# Editing a nanobody against the UPF0235 protein IPK66_06805

The target was IPK66_06805, a UPF0235 family protein from Rhodospirillales, or possibly one domain of it. The site was a largely helical surface with adjoining loops.

Target sequence: MPFTLAADGVRVYLRVTPRARRAGIDGLKDDPDGVRFKVAVTAAAEDGKANAAVLALLAREWHLAKSDLAIIAGAGSRNKTIRIAGEGPDVLAALIHWSTARGLLGGLQDKRDG

Starting nanobody: QVQLVESGGGLVQPGGSLRLSCAASGFTFSKYLMSWVRQAPGEGFEWVSSIFSSGRTADGDSAKGRFTTSRDDAKNTLYLQMSNLQPEDTGVYYCATRLEDGGLGGTHSWGQGTQVTVSS

Computed backbone of the complex, before any changes:
């Protein structure tokens, strides 16, 4: 799954596409070193603009304050790591349920909706 | 008033089977997505599986091919049938639900867990 429990909350792994036609969380990307949420933003590729757009998108989608989110790795990369602050187990359960409800969790199980 | 109570854990040999139950009360069980999550000793939580109100499932990597998640809405009970258990499956198994949808907000409820120990 594209997120893990950590001592400081929950870490979420993203693959970001800048300059997209629409912003959104569009599925999973299965990389050799792990699974990532596919995230699209309309903002330009420059680190500051795309990064701000990613945090704004996630804050909106997850109904979180922007201060609860931080990019902790990959600020200059399309592969980014986000930290969600809070009670780690509660945030983890919320992400599992949010992701499952949207057909995102597990990636490959989404094909069962037929 | 929401309660989730896991049961059915125990000690089993490698290759063995267990059936876990989660008895739910204090909410309309049939309306909500339910999940199984586990925690091995000294490790973080791992998502095992989820089951929709429709009965469709989403399985984590550890559950694929070995575990079957089901629900009985008439009994307000969630089940996890585990087979071919290995020492790596040792841990505390929790059922969880979330009473709101949308973002990551809402009421989260966890059971107290049931211990599964796979050892010879």
């Amino acid at each position: 799954m594209p997120f893990t429990l950590a001592a400081d909350g929950v870490r979420v792994y993203l693959r970001v596409t800048p300059r997209a036609r629409r912003a959104g969380i569009d599925g999973l990307k299965d990389d050799p070193d792990g699974v990532r949420f596919k995230v699209a933003v309309t903002a330009a590729a420059e680190d500051g603009k795309a990064n701000a757009a990613v945090l704004a998108l996630l804050a909106r989608e997850w109904h979180l304050a922007k201060s609860d989110l931080a990019i902790i790795a990959g600020a200059g990369s399309r592969n980014k790591t986000i930290r969600i602050a809070g009670e780690g187990p509660d945030v983890l359960a919320a992400l599992i349920h949010w992701s499952t409800a949207r057909g995102l969790l597990g990636g490959l199980q989404d094909k069962r909706d037929g | 008033q929401v309660q989730l109570v896991e049961s059915g854990g125990g000690l089993v040999q490698p290759g063995g089977s267990l059936r876990l139950s989660c008895a739910a009360s204090g909410f309309t069980f049939s309306k909500y997505l339910m999940s199984w999550v586990r925690q091995a000793p000294g490790e973080g939580f791992e998502w095992v599986s989820s089951i929709f109100s429709s009965g469709r499932t989403a399985d984590g990597d550890s559950a694929k091919g070995r575990f079957t998640t089901s629900r009985d809405d008439a009994k307000n009970t969630l089940y996890l049938q585990m087979s071919n258990l290995q020492p790596e499956d040792t841990g505390v198994y929790y059922c969880a639900t979330r009473l709101e949808d949308g973002g990551l907000g809402g009421t989260h409820s966890w059971g107290q867990g049931t211990q599964v120990t796979v050892s010879s």

Numbering runs sequentially along each chain, without an antibody scheme. Every structure and every verdict on binding came from computation, with nothing measured. Each step modified the reference, the best design so far. Edited residues always belong to the binder, and their contact partners to the target.

## Step 1: D59P and L104A

Asp59 in CDR2 had no steady partner. Leu104 in CDR3 shared a backbone hydrogen bond with the target's Trp62 and lay against Trp62, Leu64, Ala94, Leu95 and Trp98. The variant was expected to be a weaker binder and could not be placed reliably. Alanine probably left this hydrophobic pocket underfilled, though proline may also have distorted CDR2.

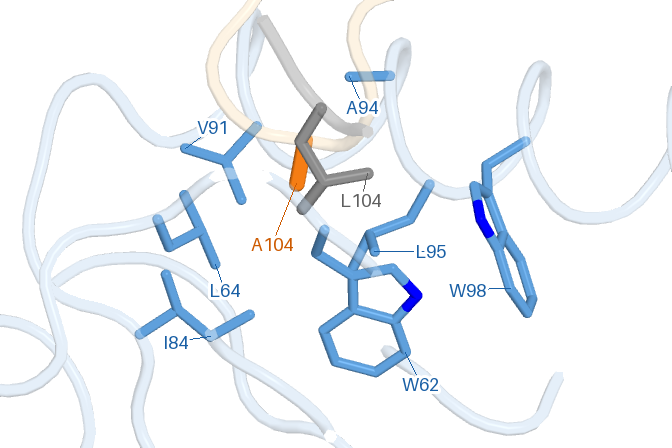
L104A by the target's Trp62, Leu95 and Trp98, with the old side chain gray, the new one orange and target residues blue. The close-ups each come from a single predicted structure, whose polar contacts are dashed; the description keeps to bonds found in a majority of the models.

## Step 2: L33I and S35N

In CDR1, Leu33 rested on the target's His97 and Thr100, and Ser35 hydrogen-bonded to His97. Weaker binding was predicted, with no dependable pose. The longer asparagine may have spoiled that bond.

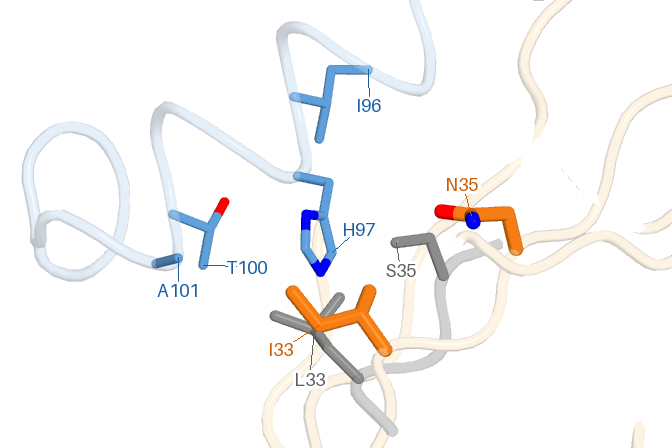
L33I and S35N near the target's Ile96, His97 and Thr100.

## Step 3: F52L, R98F and L99G

Phe52 in CDR2 touched the target's Thr100. In CDR3, Arg98 lay against His97 and Leu99 had no lasting contact. This design was also expected to bind more weakly, and its placement was uncertain. Glycine might have loosened the loop, but the edits could not be separated.

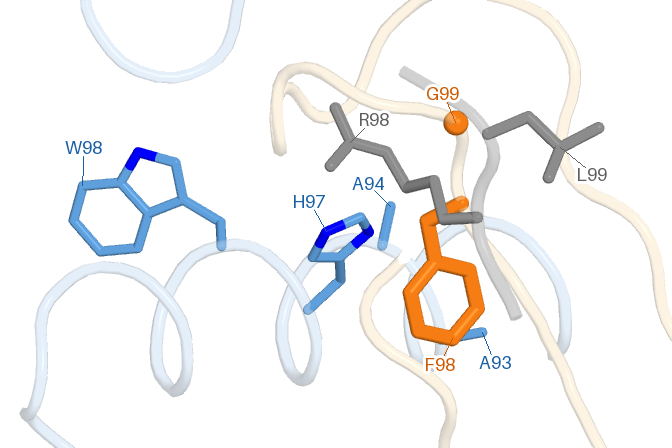
R98F and L99G near the target's Ala94 and His97.

## Step 4: S50K and L104I

Ser50 in CDR2 sat against the target's Thr100, and Leu104 filled its pocket. The prediction was a weaker binder without a settled orientation. Lysine may have been too long, or isoleucine branched too near the backbone.

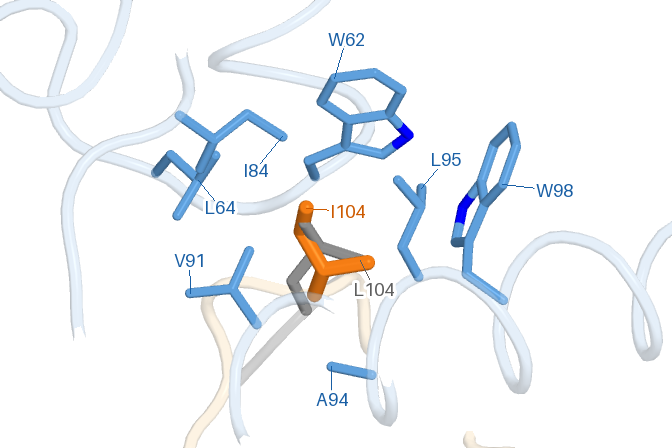
L104I among the target's Trp62, Leu64, Leu95 and Trp98.

## Step 5: D59E, L104W and H108N

Asp59 was free, Leu104 occupied the pocket, and His108 in CDR3 touched the target's Ala94. Binding was expected to weaken, and no convincing complex emerged. Tryptophan plausibly overfilled the pocket.

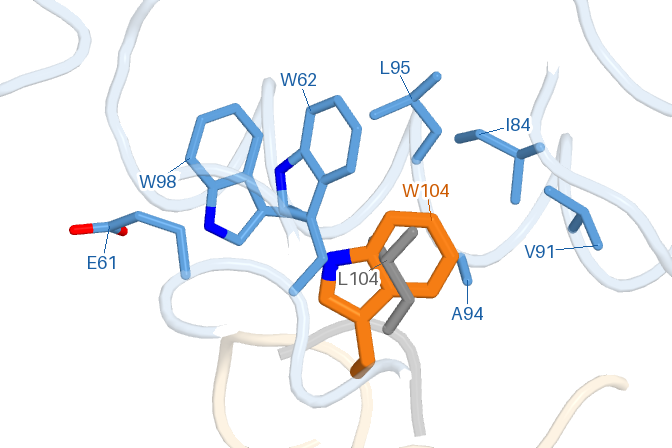
L104W by the target's Trp62, Leu95 and Trp98.

## Step 6: R98F and G105R

Arg98 lay on the target's His97, while Gly105 in CDR3 only grazed Trp62. The pair was expected to make a stronger binder and became the reference.

Phe98 covered both Ala94 and His97, whereas Arg105 merely brushed Trp62, His63 and Leu64. The binder's Phe52 also reached Ala101, and its His108 met Asp90, hydrogen-bonding to the backbone. A flat ring probably suited this helix face, although R98F had also been part of the loss in step 3 and was never tested alone.

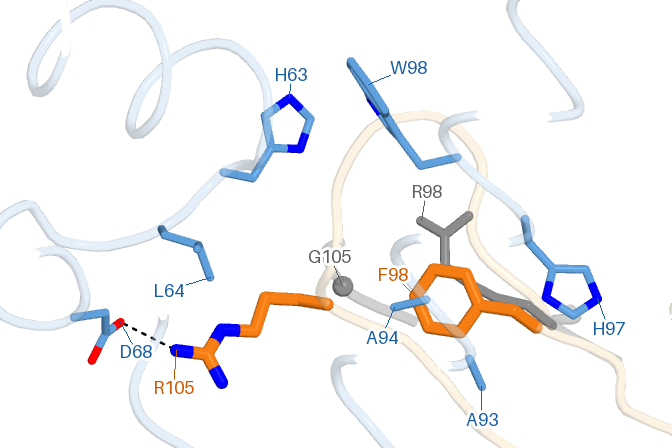
R98F and G105R with the target's His63, Leu64, Ala94 and His97.

## Step 7: L33F and H108N

Leu33 now touched the target's His97, Thr100 and Ala101, and His108 held Asp90 and Ala94. A much weaker binder was predicted, with no trustworthy pose. The ring may have crowded the helix, while asparagine may have lost histidine's contacts.

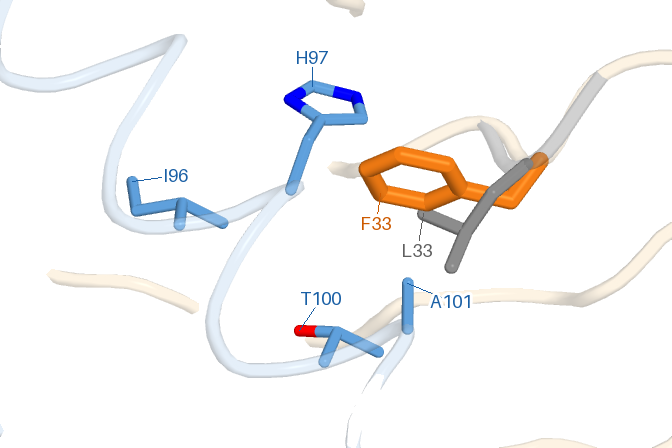
L33F, laid onto the earlier design's pose, by the target's His97, Thr100 and Ala101.

## Step 8: L33W and L104I

These edits replaced the leucine on the target's His97, Thr100 and Ala101 and the leucine in the Trp62 pocket. Expected binding fell steeply, and the nanobody found no clear seat. Both spots may have been sensitive to side-chain shape.

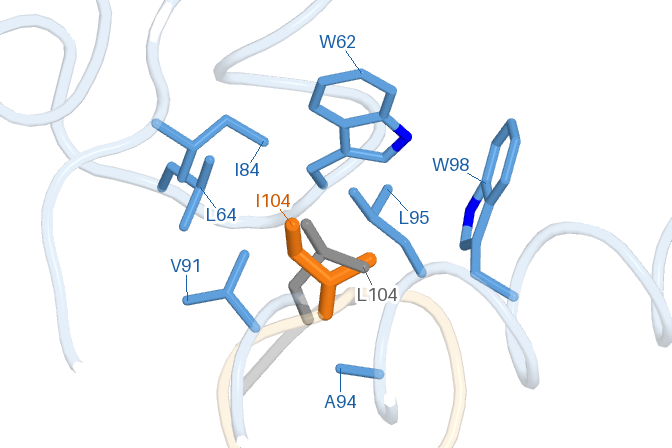
L104I within reach of the target's Trp62, Ala94 and Trp98.

## Step 9: S50M and G102D

Ser50 adjoined the target's Thr100, and the backbone of Gly102 in CDR3 hydrogen-bonded to Trp98 and Arg102. The result was expected to bind far more weakly and could not be docked with confidence. Methionine perhaps lacked room, or aspartate disturbed the turn.

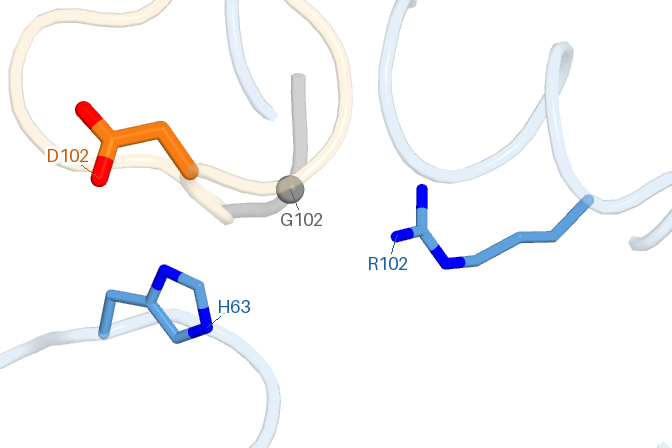
G102D near the target's His63 and Arg102.

## Step 10: S50H, F52L and H108Y

Ser50 and Phe52 shared the target's Thr100, Phe52 also touched Ala101, and His108 met Asp90 and Ala94. Much weaker binding was predicted, and the pose was unresolved. Extra bulk at positions 50 and 108 was a possible cause.

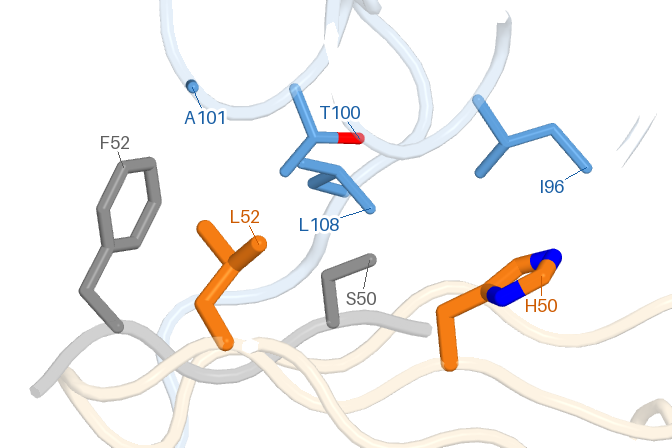
F52L and S50H by the target's Ile96, Thr100 and Ala101.

## Step 11: F52R and H108S

Phe52 lay over the target's Thr100 and Ala101, and His108 bonded to the backbone of Asp90. This variant was expected to be a far stronger binder, and both edits were carried forward.

Arg52 hydrogen-bonded to the backbone of Thr100 and Ala101, and Ser108 to Asp90. Arginine probably satisfied carbonyls exposed at the helix end, while a small hydroxyl suited the aspartate. Together they apparently outweighed the loss of the binder's Trp47 contact with Met1 and its Gly102 bond to Arg102.

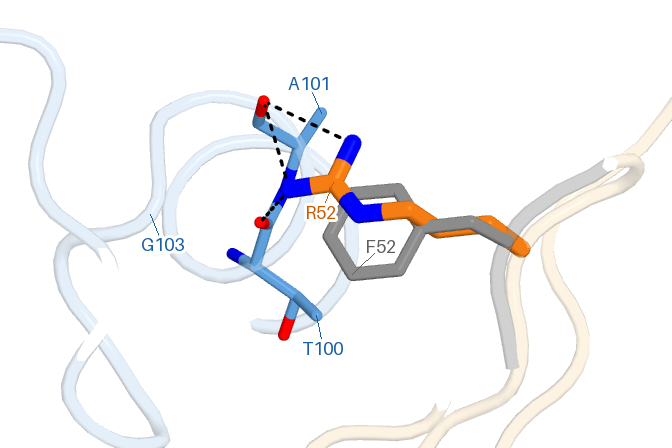
F52R beside the target's Thr100, Ala101 and Gly103.

## Step 12: S35W, S50H and E100Y

In this reference, Ser35 skimmed the target's Ile96, Ser50 touched Thr100, and Glu100 in CDR3 leaned on His97. The design was predicted to be much weaker, with no credible placement. So many new rings probably could not fit against the helix.

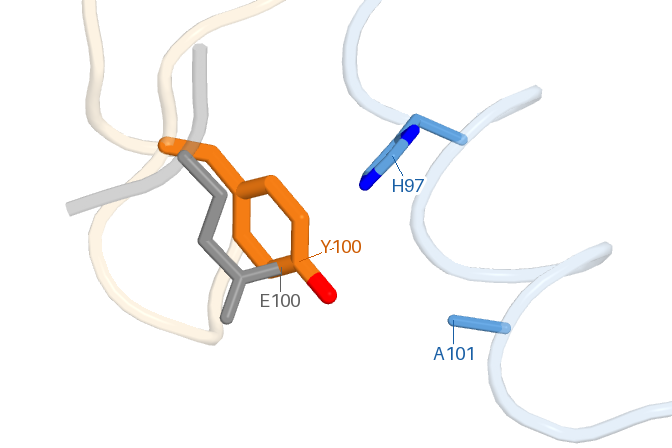
E100Y near the target's His97 and Ala101.

## Step 13: S35Y, F98Y and L104F

Ser35 lay just within reach of the target's Ile96, Phe98 covered Ala93, Ala94 and His97, and Leu104 sat in the pocket. A weaker binder was expected.

Tyr35 met Ile96 and hydrogen-bonded to His97, Tyr98 kept its predecessor's partners, and Phe104 added Leu64. Hydrogen bonds appeared elsewhere too, although the binder's Arg105 left His63. The contacts did not explain the decline.

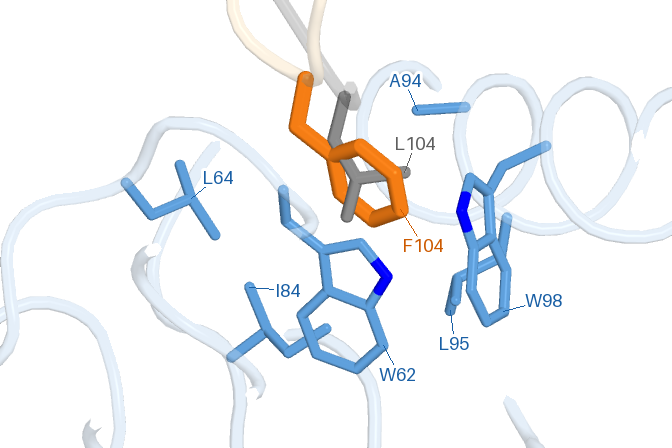
L104F among the target's Trp62, Leu64, Leu95 and Trp98.

## Step 14: F98W and G103D

Phe98 spanned the target's Ala93, Ala94 and His97, while Gly103 in CDR3 lightly touched Glu61, Trp62, His63 and Trp98. Predicted binding dropped sharply.

Trp98 of the binder traded Ala93 for Asp90, and Asp103 rested on His63. Despite gains elsewhere, framework Trp110 lost Leu92 and its bond to the Pro89 backbone. The larger ring may have displaced it, and aspartate near the target's Glu61 may have been unfavorable.

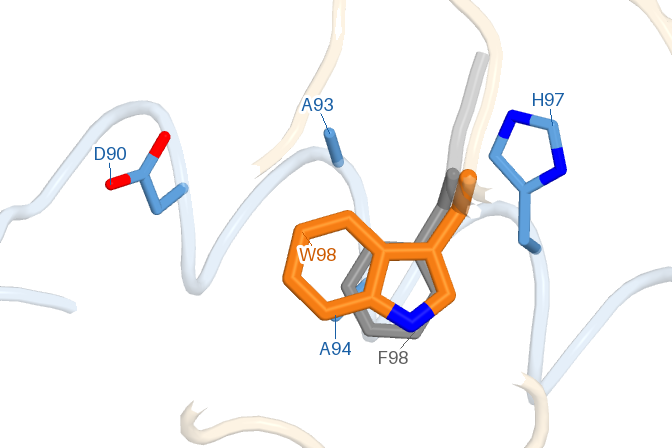
F98W with the target's Asp90, Ala93, Ala94 and His97.

## Step 15: G102T, R105G and S108H

Gly102 grazed the target's Trp62 and His63, Arg105 lay on His63, and Ser108 bonded to Asp90. A far weaker binder was expected, and no firm pose remained. Restoring the original residues at 105 and 108 probably removed useful contacts, though threonine could have contributed.

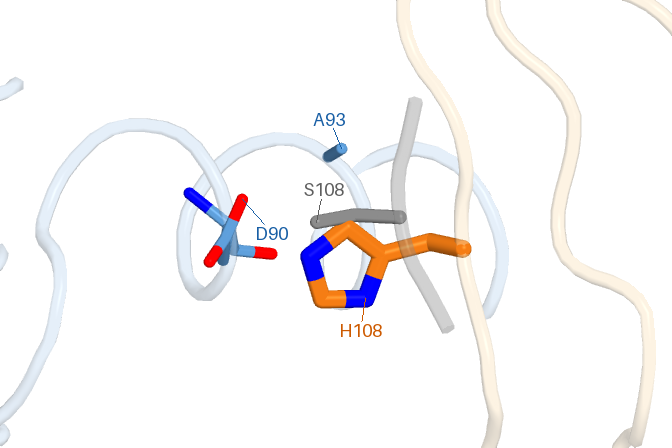
S108H beside the target's Asp90 and Ala93.

## Step 16: L33F, D59L and G103L

Leu33 touched the target's His97 and Thr100, Asp59 brushed Gly106, and Gly103 skirted Glu61, Trp62, His63 and Trp98. Binding was expected to be much weaker.

Phe33 kept only His97, and the binder's Ser50 also lost Thr100. Leu59 remained peripheral and Leu103 met His63. The ring may have pushed the binder away from Thr100.

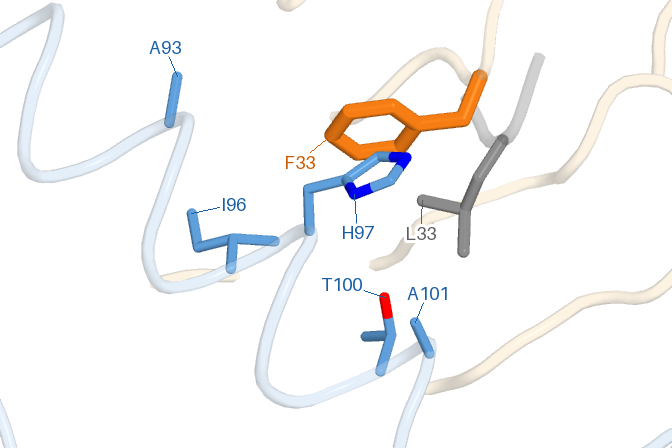
L33F near the target's Ile96, His97 and Thr100.

## Step 17: G103R and S108V

Gly103 passed close to the target's Trp62 and His63, and Ser108 hydrogen-bonded to Asp90. The prediction was a far weaker binder of uncertain orientation. Valine lacked the hydroxyl for that bond, and the loop may have needed glycine's flexibility.

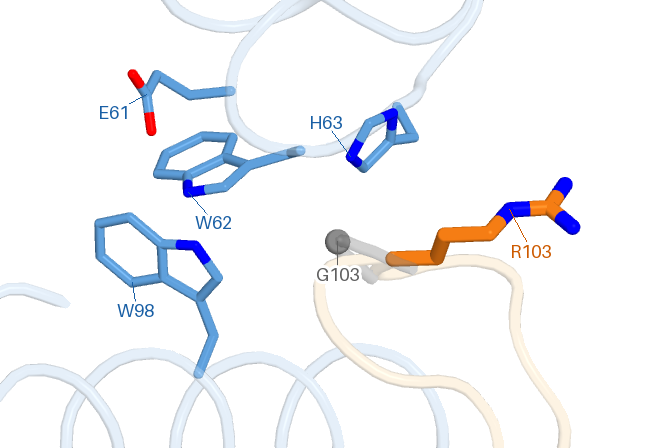
G103R by the target's Glu61, Trp62, His63 and Trp98.

## Step 18: S50Y, F98Y and G102L

Ser50 touched the target's Thr100, Phe98 covered Ala93, Ala94 and His97, and Gly102 skimmed Trp62 and His63. Much weaker binding was again expected, without a reliable pose. Since Tyr98 had been accommodated in step 13, bulk at 50 or 102 seemed the likelier obstacle.

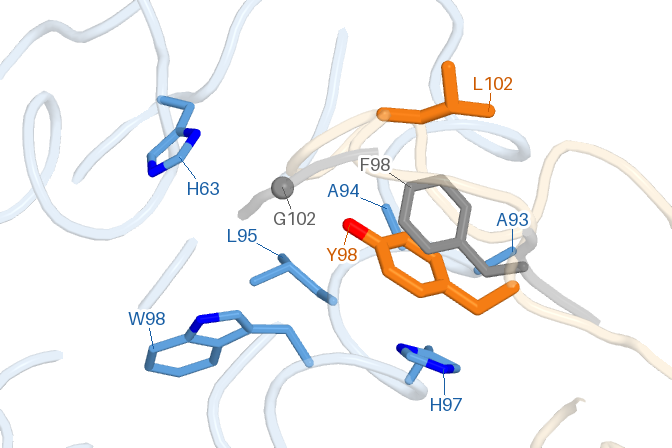
F98Y and G102L, laid onto the earlier design's pose, near the target's His63, Ala94 and His97.

## Step 19: L33I, G102S and S108T

Leu33 rested on the target's His97 and Thr100, Gly102 hardly reached Trp62 and His63, and Ser108 bonded to Asp90. The variant was expected to be a stronger binder, and all three edits were kept.

Ile33 added Ala101, Ser102 hydrogen-bonded to His63, and Thr108 retained the Asp90 bond while reaching Ala93. The binder's Ser35 and Ser50 bonded to His97 and Thr100 respectively, although Arg52 lost its bond to Ala101. These modest changes probably tightened the fit without crowding it.

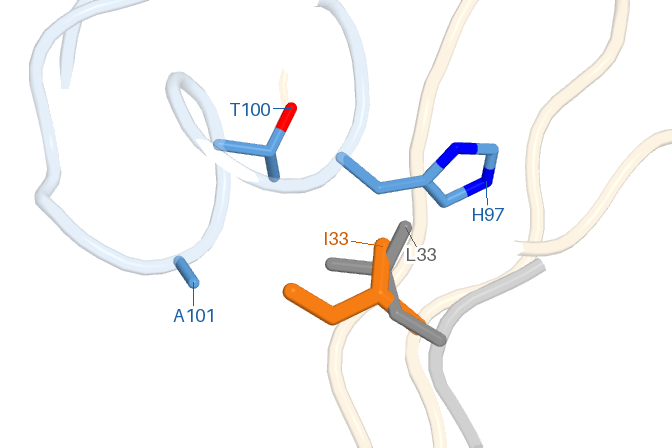
L33I against the target's His97, Thr100 and Ala101.

## The final design

The step 19 design was the best overall and was expected to be a far stronger binder than the start. It carried L33I, F52R, R98F, G102S, G105R and H108T.

Final sequence: QVQLVESGGGLVQPGGSLRLSCAASGFTFSKYIMSWVRQAPGEGFEWVSSIRSSGRTADGDSAKGRFTTSRDDAKNTLYLQMSNLQPEDTGVYYCATFLEDSGLRGTTSWGQGTQVTVSS

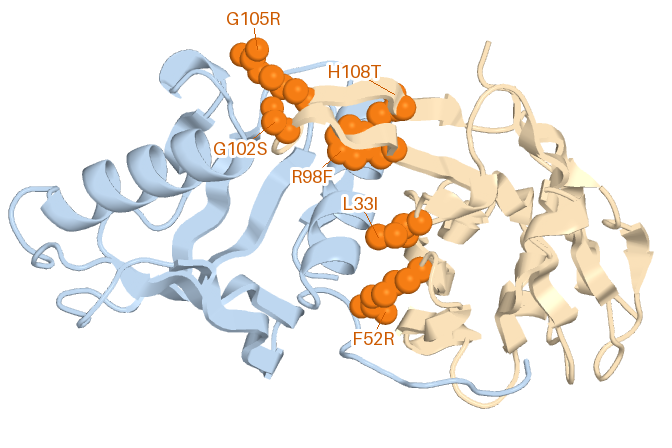
The final complex, with the target pale blue, the binder pale orange and side chains that differ from the start as orange spheres.

## What this target wants

The predictions favored a binder with Leu104 in the target's pocket of Trp62, Ala94, Leu95 and Trp98, and with Phe98 and an aliphatic residue at 33 around the target's His97. Framework Phe45, Trp47 and Trp110 extended the hydrophobic surface over the target's Leu5, Leu92, Ile96 and Pro89.

Around this core, they favored Arg52 at the helix end and small hydroxyl side chains: Ser35 for the target's His97, Ser50 for Thr100, Ser102 for His63, and serine or threonine at 108 for Asp90. Arg105 lay against the target's His63.

Designs fared worse when they enlarged Ser35 or Ser50, put a ring at 33, replaced Gly103, Leu104 or Phe98, went beyond serine at 102, or gave up the hydroxyl at 108. Because edits always came in groups, these are patterns across designs rather than isolated effects.